Substitutions in an antibody Fv against Crossiella ferredoxin

The target is a ferredoxin from an unclassified Crossiella, possibly one domain of it: MSSERWRVKVTHDCIGSGMCAGAAPEFFKLIEGYAEPVHPEIDPAEVVTDAADQCPAEAIQVTEVGSGKVLAPAD

Starting Fv, with each chain numbered sequentially: VH: QVQLVQSGAEVKKPGESVKVSCKASGYGADRAIIHWVRQAPGQGLEWMGWIVIYNGVPQYNEKFKGRVTITADKSTSTAYMELSSLRSEDTAVYYCARTHRYLAYWGQGTTVTVSS VL: DIQMTQSPSSLSASVGDRVTITCKASQNIRKIVAWYQQKPGKAPKLLISSASRLQSGVPSRFSGSGSGTDFTLTISSLQPEDFATYFCQQQYGTSITFGQGTKVEIK

The two are predicted to dock like this:
């Protein structure tokens, strides 16, 4: 539902591989070689949870605003 | 289920080009990250580059930049790898692989033989 | 490029043997390492992700360990279907590199 928002955080574990910015450029940007979310709070987007799940450093965290439920990485 | 299906074997002469296709299916195929990896006979694995099918933006191993072109067709969830100016040492099996953190899903491979 | 040096390049073993394959990275890559099994004429198969995480459907006799620069794949009791070539792979850098491979042959 559109009333549920997601919070996106990139942790210090980021290795600067560029995969998330390449896979989801609307949602991630590289700043001085490291990924940062373009907006820290977004409407639900599967490309963002895909990026979190794909990150080999496991540096992207996606949570549901309000509940705090961890949505990704799903492992 | 996630699947990658590649085009058939190719026989080429030096100086020609080859274009290999890799059709992704299954969950998230239109957003798949596809890598290309080759393996010469009796040799190890050599990464060539990757592409995100969704936006068609490739990244290349610098070793191949200038000779390899990786493209995608989002509407068919298909990635392509084209290698130009072929040499005999380009004889290899060419694999596509889809990322799930690492290279979790592989195509069946496409044998490319370059001979005079 | 981050180099992955695999050893040994080949080994001979009997069914039931414990097999250990090592991989050394040219720099600290934390645990961002995968291991693959490849049989002749087949695509590689992902066995281990993140140095130690066993992939679904992979037998528990396979295990991985290591962090930093030194990584190990262990097969606790070799089975007939395990005779294959094994590769390590790093994904820490912007370029993916593989080890040269370790061929495990029947004695």
């Amino acid at each position: 539902m559109s009333s549920e928002r997601w919070r996106v955080k990139v942790t210090h574990d980021c290795i600067g591989s560029g995969m998330c910015a390449g896979a989801a450029p609307e949602f991630f940007k590289l700043i001085e070689g490291y990924a940062e979310p373009v907006h820290p709070e977004i409407d639900p987007a599967e490309v963002v949870t895909d990026a979190a799940d794909q990150c080999p450093a496991e540096a992207i965290q996606v949570t549901e605003v309000g509940s705090g439920k961890v949505l990704a990485p799903a492992d | 289920q996630v699947q990658l299906v590649q085009s058939g074997a190719e026989v080429k002469k030096p100086g020609e080009s080859v274009k290999v296709s890799c059709k992704a299916s299954g969950y998230g195929a239109d957003r798949a990250i596809i890598h290309w990896v080759r393996q010469a006979p009796g040799q190890g694995l050599e990464w060539m580059g990757w592409i995100v099918i969704y936006n068609g933006v490739p990244q290349y191993n610098e070793k191949f930049k200038g000779r390899v072109t990786i493209t995608a067709d989002k509407s068919t969830s298909t990635a392509y790898m084209e290698l130009s100016s072929l040499r005999s040492e380009d004889t290899a099996v060419y694999y596509c692989a889809r990322t799930h953190r690492y290279l979790a899903y592989w195509g069946q491979g496409t044998t490319v033989t370059v001979s005079s | 490029d981050i180099q992955m040096t695999q050893s040994p390049s080949s080994l001979s073993a009997s069914v039931g043997d414990r097999v250990t394959i090592t991989c050394k990275a040219s720099q600290n890559i934390r645990k961002i390492v995968a291991w693959y099994q490849q049989k002749p004429g087949k695509a590689p198969k992902l066995l281990i992700s993140s140095a130690s995480r066993l992939q679904s459907g992979v037998p528990s006799r396979f295990s991985g360990s290591g962090s930093g620069t030194d990584f190990t794949l262990t097969i606790s009791s070799l089975q007939p279907e395990d005779f294959a070539t094994y590769f390590c792979q790093q994904q820490y850098g912007t370029s993916i590199t593989f080890g040269q491979g370790t061929k495990v042959e029947i004695k």

All structures and binding effects here are computational predictions, and none comes from an experiment.

Step 1. Heavy I33E + light S50R ranks far worse than the starting design, which remains the template. Heavy Ile33, in CDR-H1, packs against target Met19, while light Ser50 only grazes target Glu58. The variant has no reliable pose to inspect. A charged glutamate is probably a poor neighbour for the nonpolar methionine, though the larger light Arg50 could also be responsible.

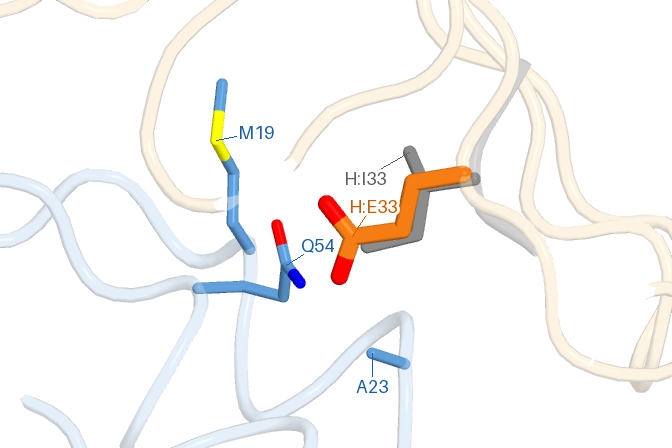
Heavy I33E beside target Met19, Ala23 and Gln54, with the old side chain gray, the new one orange and target residues blue. Each close-up shows one of several predicted models, with close polar atoms joined by dashes; some don't hold up in repeat predictions, and the text doesn't count them.

Step 2. Heavy I33M + light G93P is predicted to strengthen binding and becomes the template. Heavy Met33 keeps the Met19 contact and also reaches target Gln54. In CDR-L3, Pro93 brushes target Ile15, Gly16 and Ser17, where glycine had no steady contact. Heavy Trp50, Tyr54 and Thr99 gain packing on target Gly22, Val47 and Gln54, respectively. A flexible nonpolar side chain and a stiffer loop may both help.

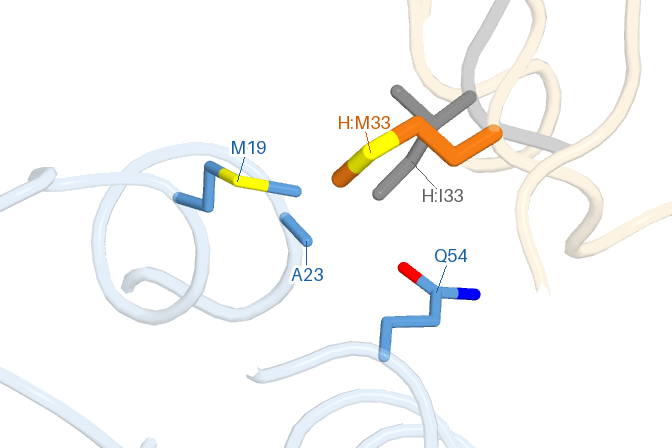
Heavy I33M with target Met19, Ala23 and Gln54.

Step 3. With heavy G28N + T99Q, the design ranks far worse, and the template stands. Heavy Gly28 has no steady target contact, and heavy Thr99 rests against target Gln54. The variant cannot be placed with confidence. Both substitutions add bulk, so crowding or an altered loop shape is plausible.

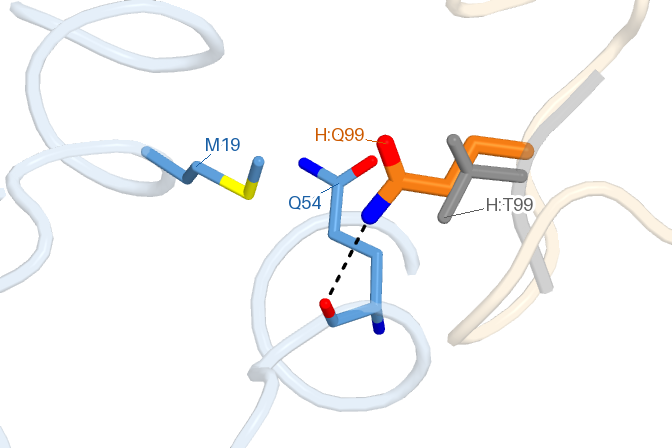
Heavy T99Q near target Met19 and Gln54.

Step 4. Heavy N55H + light P93W ranks worse and is dropped. In CDR-H2, Asn55 hydrogen-bonds to the backbone of target Gly22; histidine bonds to the Ala23 backbone instead and packs on Pro25. Light Trp93, despite its size, barely reaches target Ile15 and Ser17. Light Arg30 gains a salt bridge to target Asp13, but heavy Tyr54 and Thr99 lose their packing, suggesting that the larger rings disturb the fit.

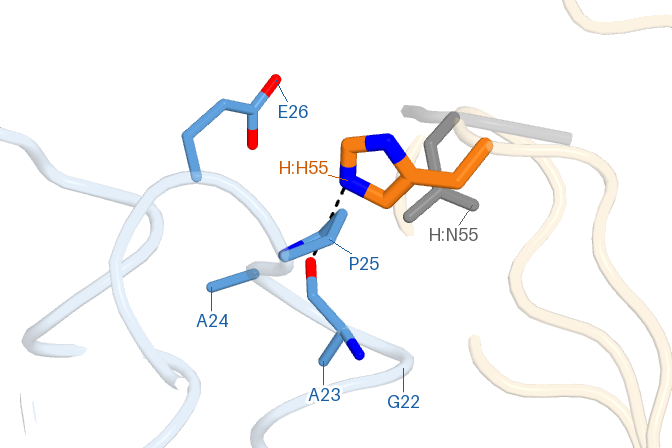
Heavy N55H alongside target Gly22 through Glu26.

Step 5. Heavy Y27R + light Y92R is predicted to weaken binding greatly, so neither is kept. In the template, heavy Tyr27 hydrogen-bonds to target Glu46 and light Tyr92 lies against target Ile15. No dependable pose emerges for the variant. Arginine might seem suited to Glu46, but it is probably a poor replacement for an aromatic ring on the hydrophobic Ile15.

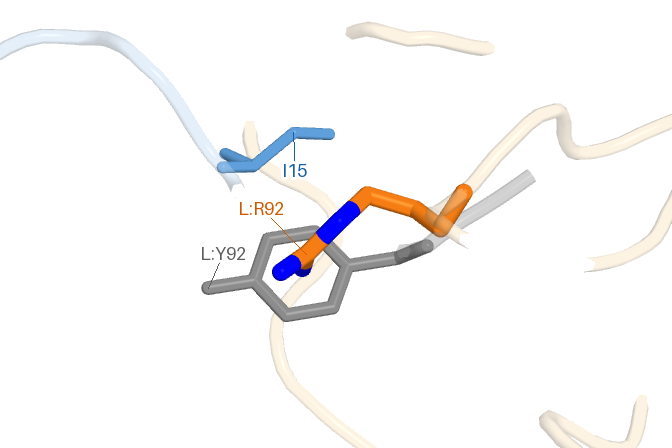
Light Y92R next to target Ile15.

Step 6. The pair heavy R31H + light R53F ranks worse and is set aside. Heavy Arg31 forms salt bridges with target Glu46 and Asp50. Histidine preserves packing on Glu46 and Val47 but offers only a hydrogen bond to Asp50. Light Phe53 gives up the arginine's salt bridge to target Glu58 and finds no stable partner. Removing positive charge opposite two acidic patches is the likely cost.

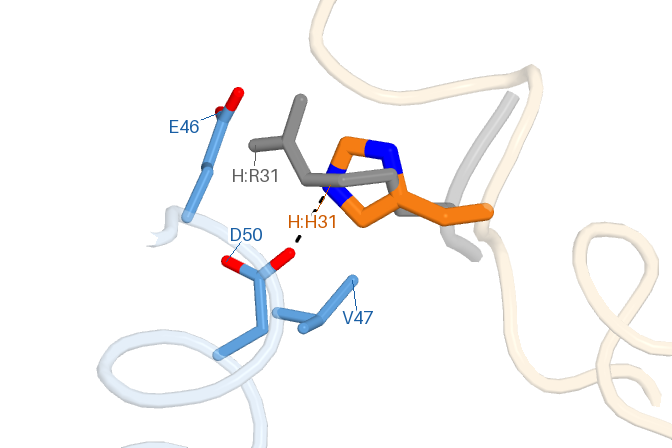
Heavy R31H facing target Glu46, Val47 and Asp50.

Step 7. Heavy R31G + Y54N is predicted to weaken binding, leaving the template unchanged. Heavy Gly31 loses both salt bridges and the packing on target Glu46 and Val47, and the shorter heavy Asn54 no longer reaches Val47. This target helix appears to favor large side chains that cover its valine and pair with its acids.

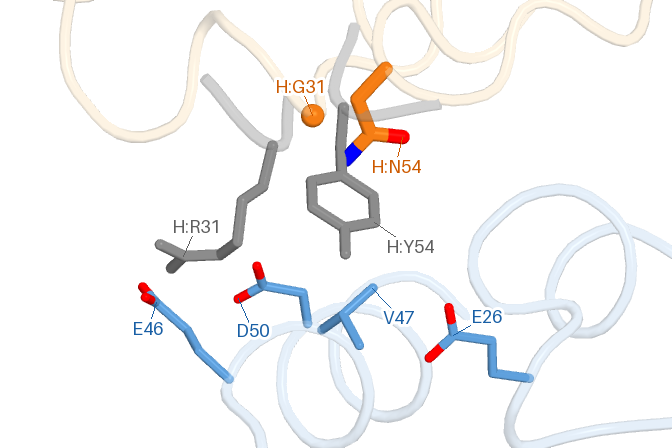
Heavy R31G + Y54N with target Glu26, Glu46, Val47 and Asp50.

Step 8. Heavy N55Q + light T94L ranks worse and is not carried forward. Heavy Gln55 packs on target Pro25 but loses the Gly22 backbone bond, as histidine did. Light Leu94 contacts target Ser17 just as threonine does, while heavy Tyr27 loses its bond to target Glu46. Asparagine may have the best length for reaching Gly22, although both of its replacements come with a second substitution.

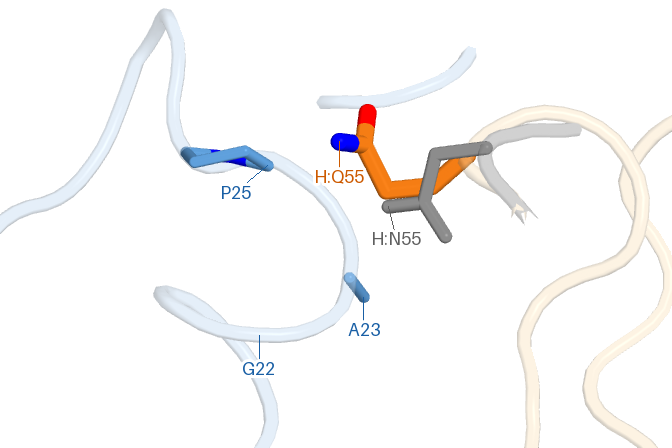
Heavy N55Q near target Gly22, Ala23 and Pro25.

Step 9. A large loss of binding is predicted for heavy R31S + R101N, and the template holds. In CDR-H3, Arg101 forms a salt bridge with target Glu58, packs on Pro56 and hydrogen-bonds to the Ala74 backbone, while its own backbone bonds to that of Asp53. The variant's pose is too uncertain to read. Replacing heavy Arg31 as well presumably leaves two acidic sites without their main partners.

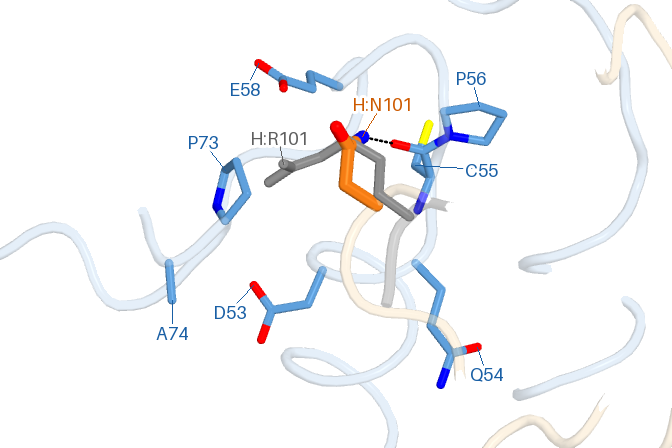
Heavy R101N among target Asp53 to Pro56, Glu58, Pro73 and Ala74.

Step 10. Heavy R101K + Y102R ranks far better and becomes the template. Heavy Tyr102 only grazed target Pro56. Arg102 takes over the Glu58 salt bridge and Ala74 backbone bond, and packs on target Asp53, Pro73 and Ala74, leaving heavy Lys101 resting on Ala74. Light Ser50 now hydrogen-bonds to Glu58, and light Arg53 trades its Glu58 salt bridge for a bond to the target Asp75 backbone. The extra positive charge and closer cover of the target's C-terminal tail probably account for the gain.

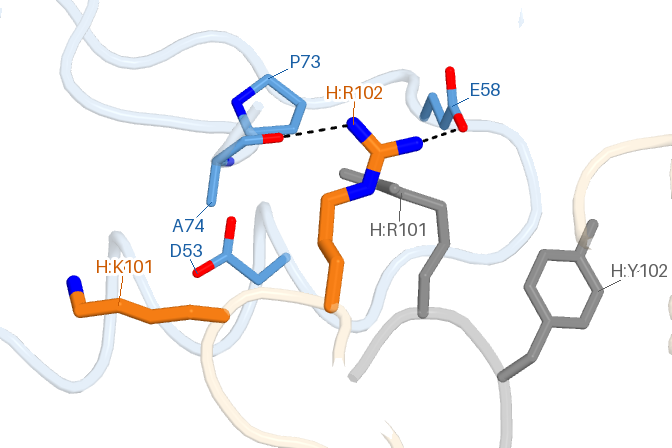
Heavy R101K + Y102R with target Asp53, Glu58, Pro73 and Ala74, the old binder laid onto the new pose.

Step 11. Light I32L + P93G ranks worse than this template and is discarded. In CDR-L1, Ile32 packs on target Ile15, Pro56 and Ala57, whereas leucine misses Pro56. Light Gly93 loses the packing on Ile15 that proline makes in the template, and light Thr94 leaves target Ser17. Leucine is as hydrophobic as isoleucine, so side-chain shape or the looser CDR-L3 may explain the decline.

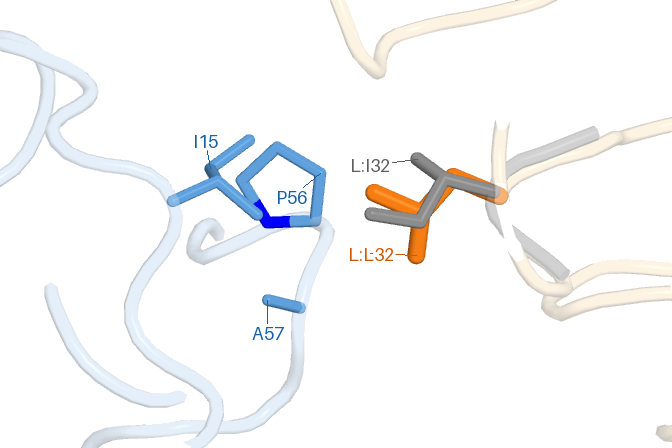
Light I32L against target Ile15, Pro56 and Ala57.

Step 12. Predicted binding is about unchanged with heavy H100Y + light T94S, so the template stays. Heavy His100 has no steady contact, and tyrosine only skims target Asp50. Light Ser94 still packs on target Ser17, suggesting that threonine's methyl group is dispensable. Heavy Tyr27 loses its contacts with target Glu46 at no evident net cost.

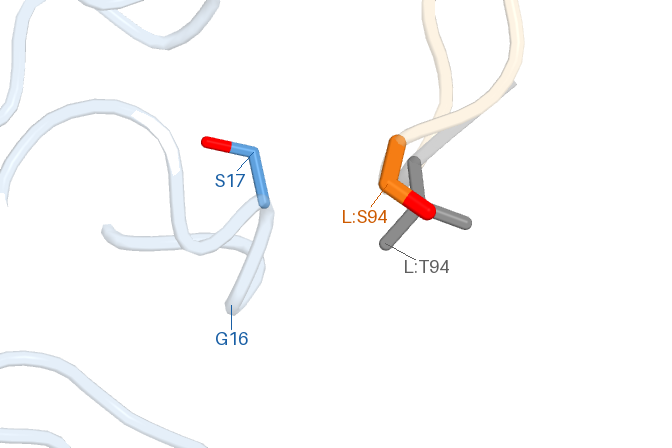
Light T94S beside target Gly16 and Ser17.

Step 13. Light I32Q + P93G ranks far worse and is not adopted. Light Gln32 retains only target Ala57, losing Ile15 and Pro56, and light Gly93 barely meets target Ser17. Step 11 shares P93G, so the steeper fall points to glutamine. Its polar amide seems less suited than leucine to this hydrophobic patch.

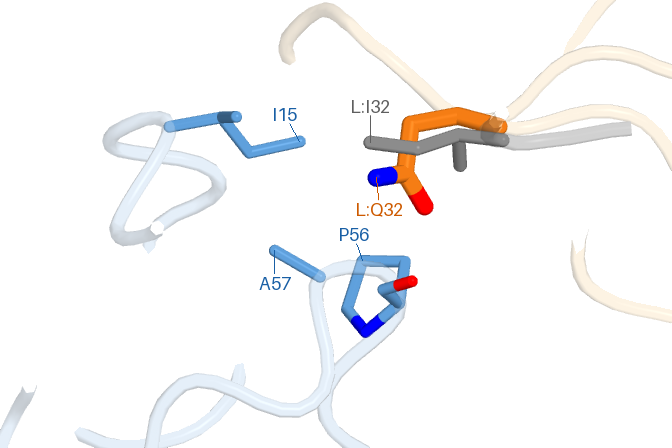
Light I32Q with target Ile15, Pro56 and Ala57.

Step 14. Heavy K101N + light R30Y is predicted to weaken binding sharply, and the template is retained. Heavy Asn101 swaps packing on target Ala74 for hydrogen bonds to Glu58 and the Asp53 backbone, while heavy Arg102 shifts its packing from Asp53 to Pro56. Light Tyr30 loses the arginine's bond to the target Asp13 backbone. The new bonds may not make up for two fewer positive charges against an acidic target.

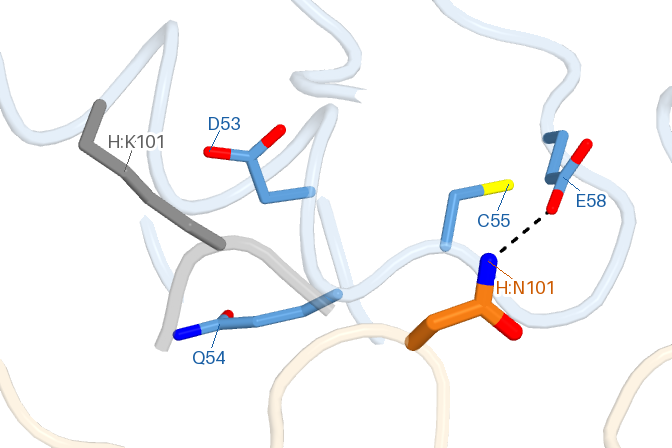
Heavy K101N with target Asp53, Gln54, Cys55 and Glu58, the old binder laid onto the new pose.

Step 15. Heavy V52T + light R30I ranks about level with the template and does not replace it. Heavy Thr52, similar in shape to valine, still packs on target Ala23. Light Ile30 loses the Asp13 backbone bond and just touches target Ile15. That bond therefore seems expendable, which hints that the drop in step 14 comes from heavy Asn101 or the bulk of light Tyr30.

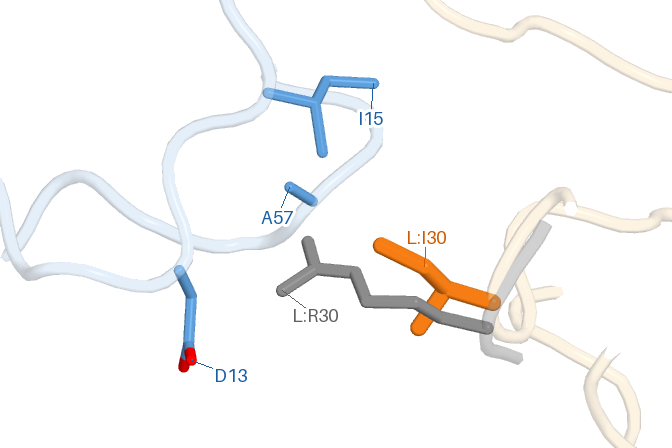
Light R30I near target Asp13, Ile15 and Ala57.

The best design overall is the template from step 10, carrying heavy I33M + R101K + Y102R and light G93P. It ranks far better than the start, and its predicted interface is confident: VH: QVQLVQSGAEVKKPGESVKVSCKASGYGADRAMIHWVRQAPGQGLEWMGWIVIYNGVPQYNEKFKGRVTITADKSTSTAYMELSSLRSEDTAVYYCARTHKRLAYWGQGTTVTVSS VL: DIQMTQSPSSLSASVGDRVTITCKASQNIRKIVAWYQQKPGKAPKLLISSASRLQSGVPSRFSGSGSGTDFTLTISSLQPEDFATYFCQQQYPTSITFGQGTKVEIK

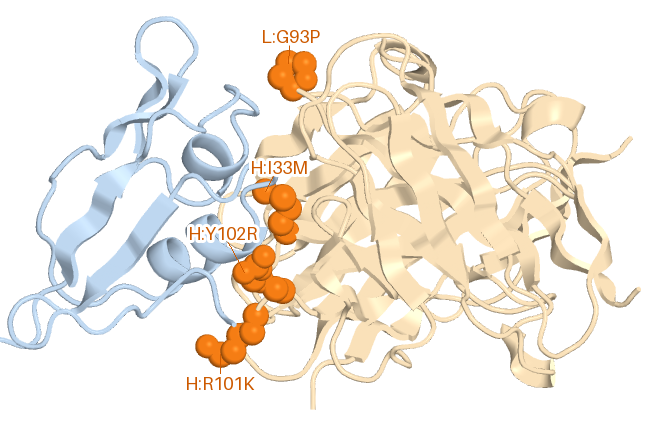
The whole final complex, with the target pale blue, the binder pale orange and side chains that differ from the start as orange spheres.

Against this target, the predictions favor positive charge at two acidic sites: heavy Arg31 at target Glu46 and Asp50, and heavy Lys101 with Arg102 around target Asp53, Glu58 and the C-terminal tail. They favor nonpolar cover elsewhere, with heavy Met33 and Trp50 on target Met19, and light Ile32, Gln91, Tyr92 and Pro93 together packing over target Ile15, Pro56 and Ala57. Heavy Asn55 appears well sized to bond to the target Gly22 backbone. Heavy positions 52 and 100 and light positions 30 and 94 tolerate some change. The predictions argue against polar or charged replacements at heavy 33 and light 32 and 92, longer side chains at heavy 55, and loss of charge at heavy 31 or 101. Because every step changes two residues, most of these preferences remain inferences.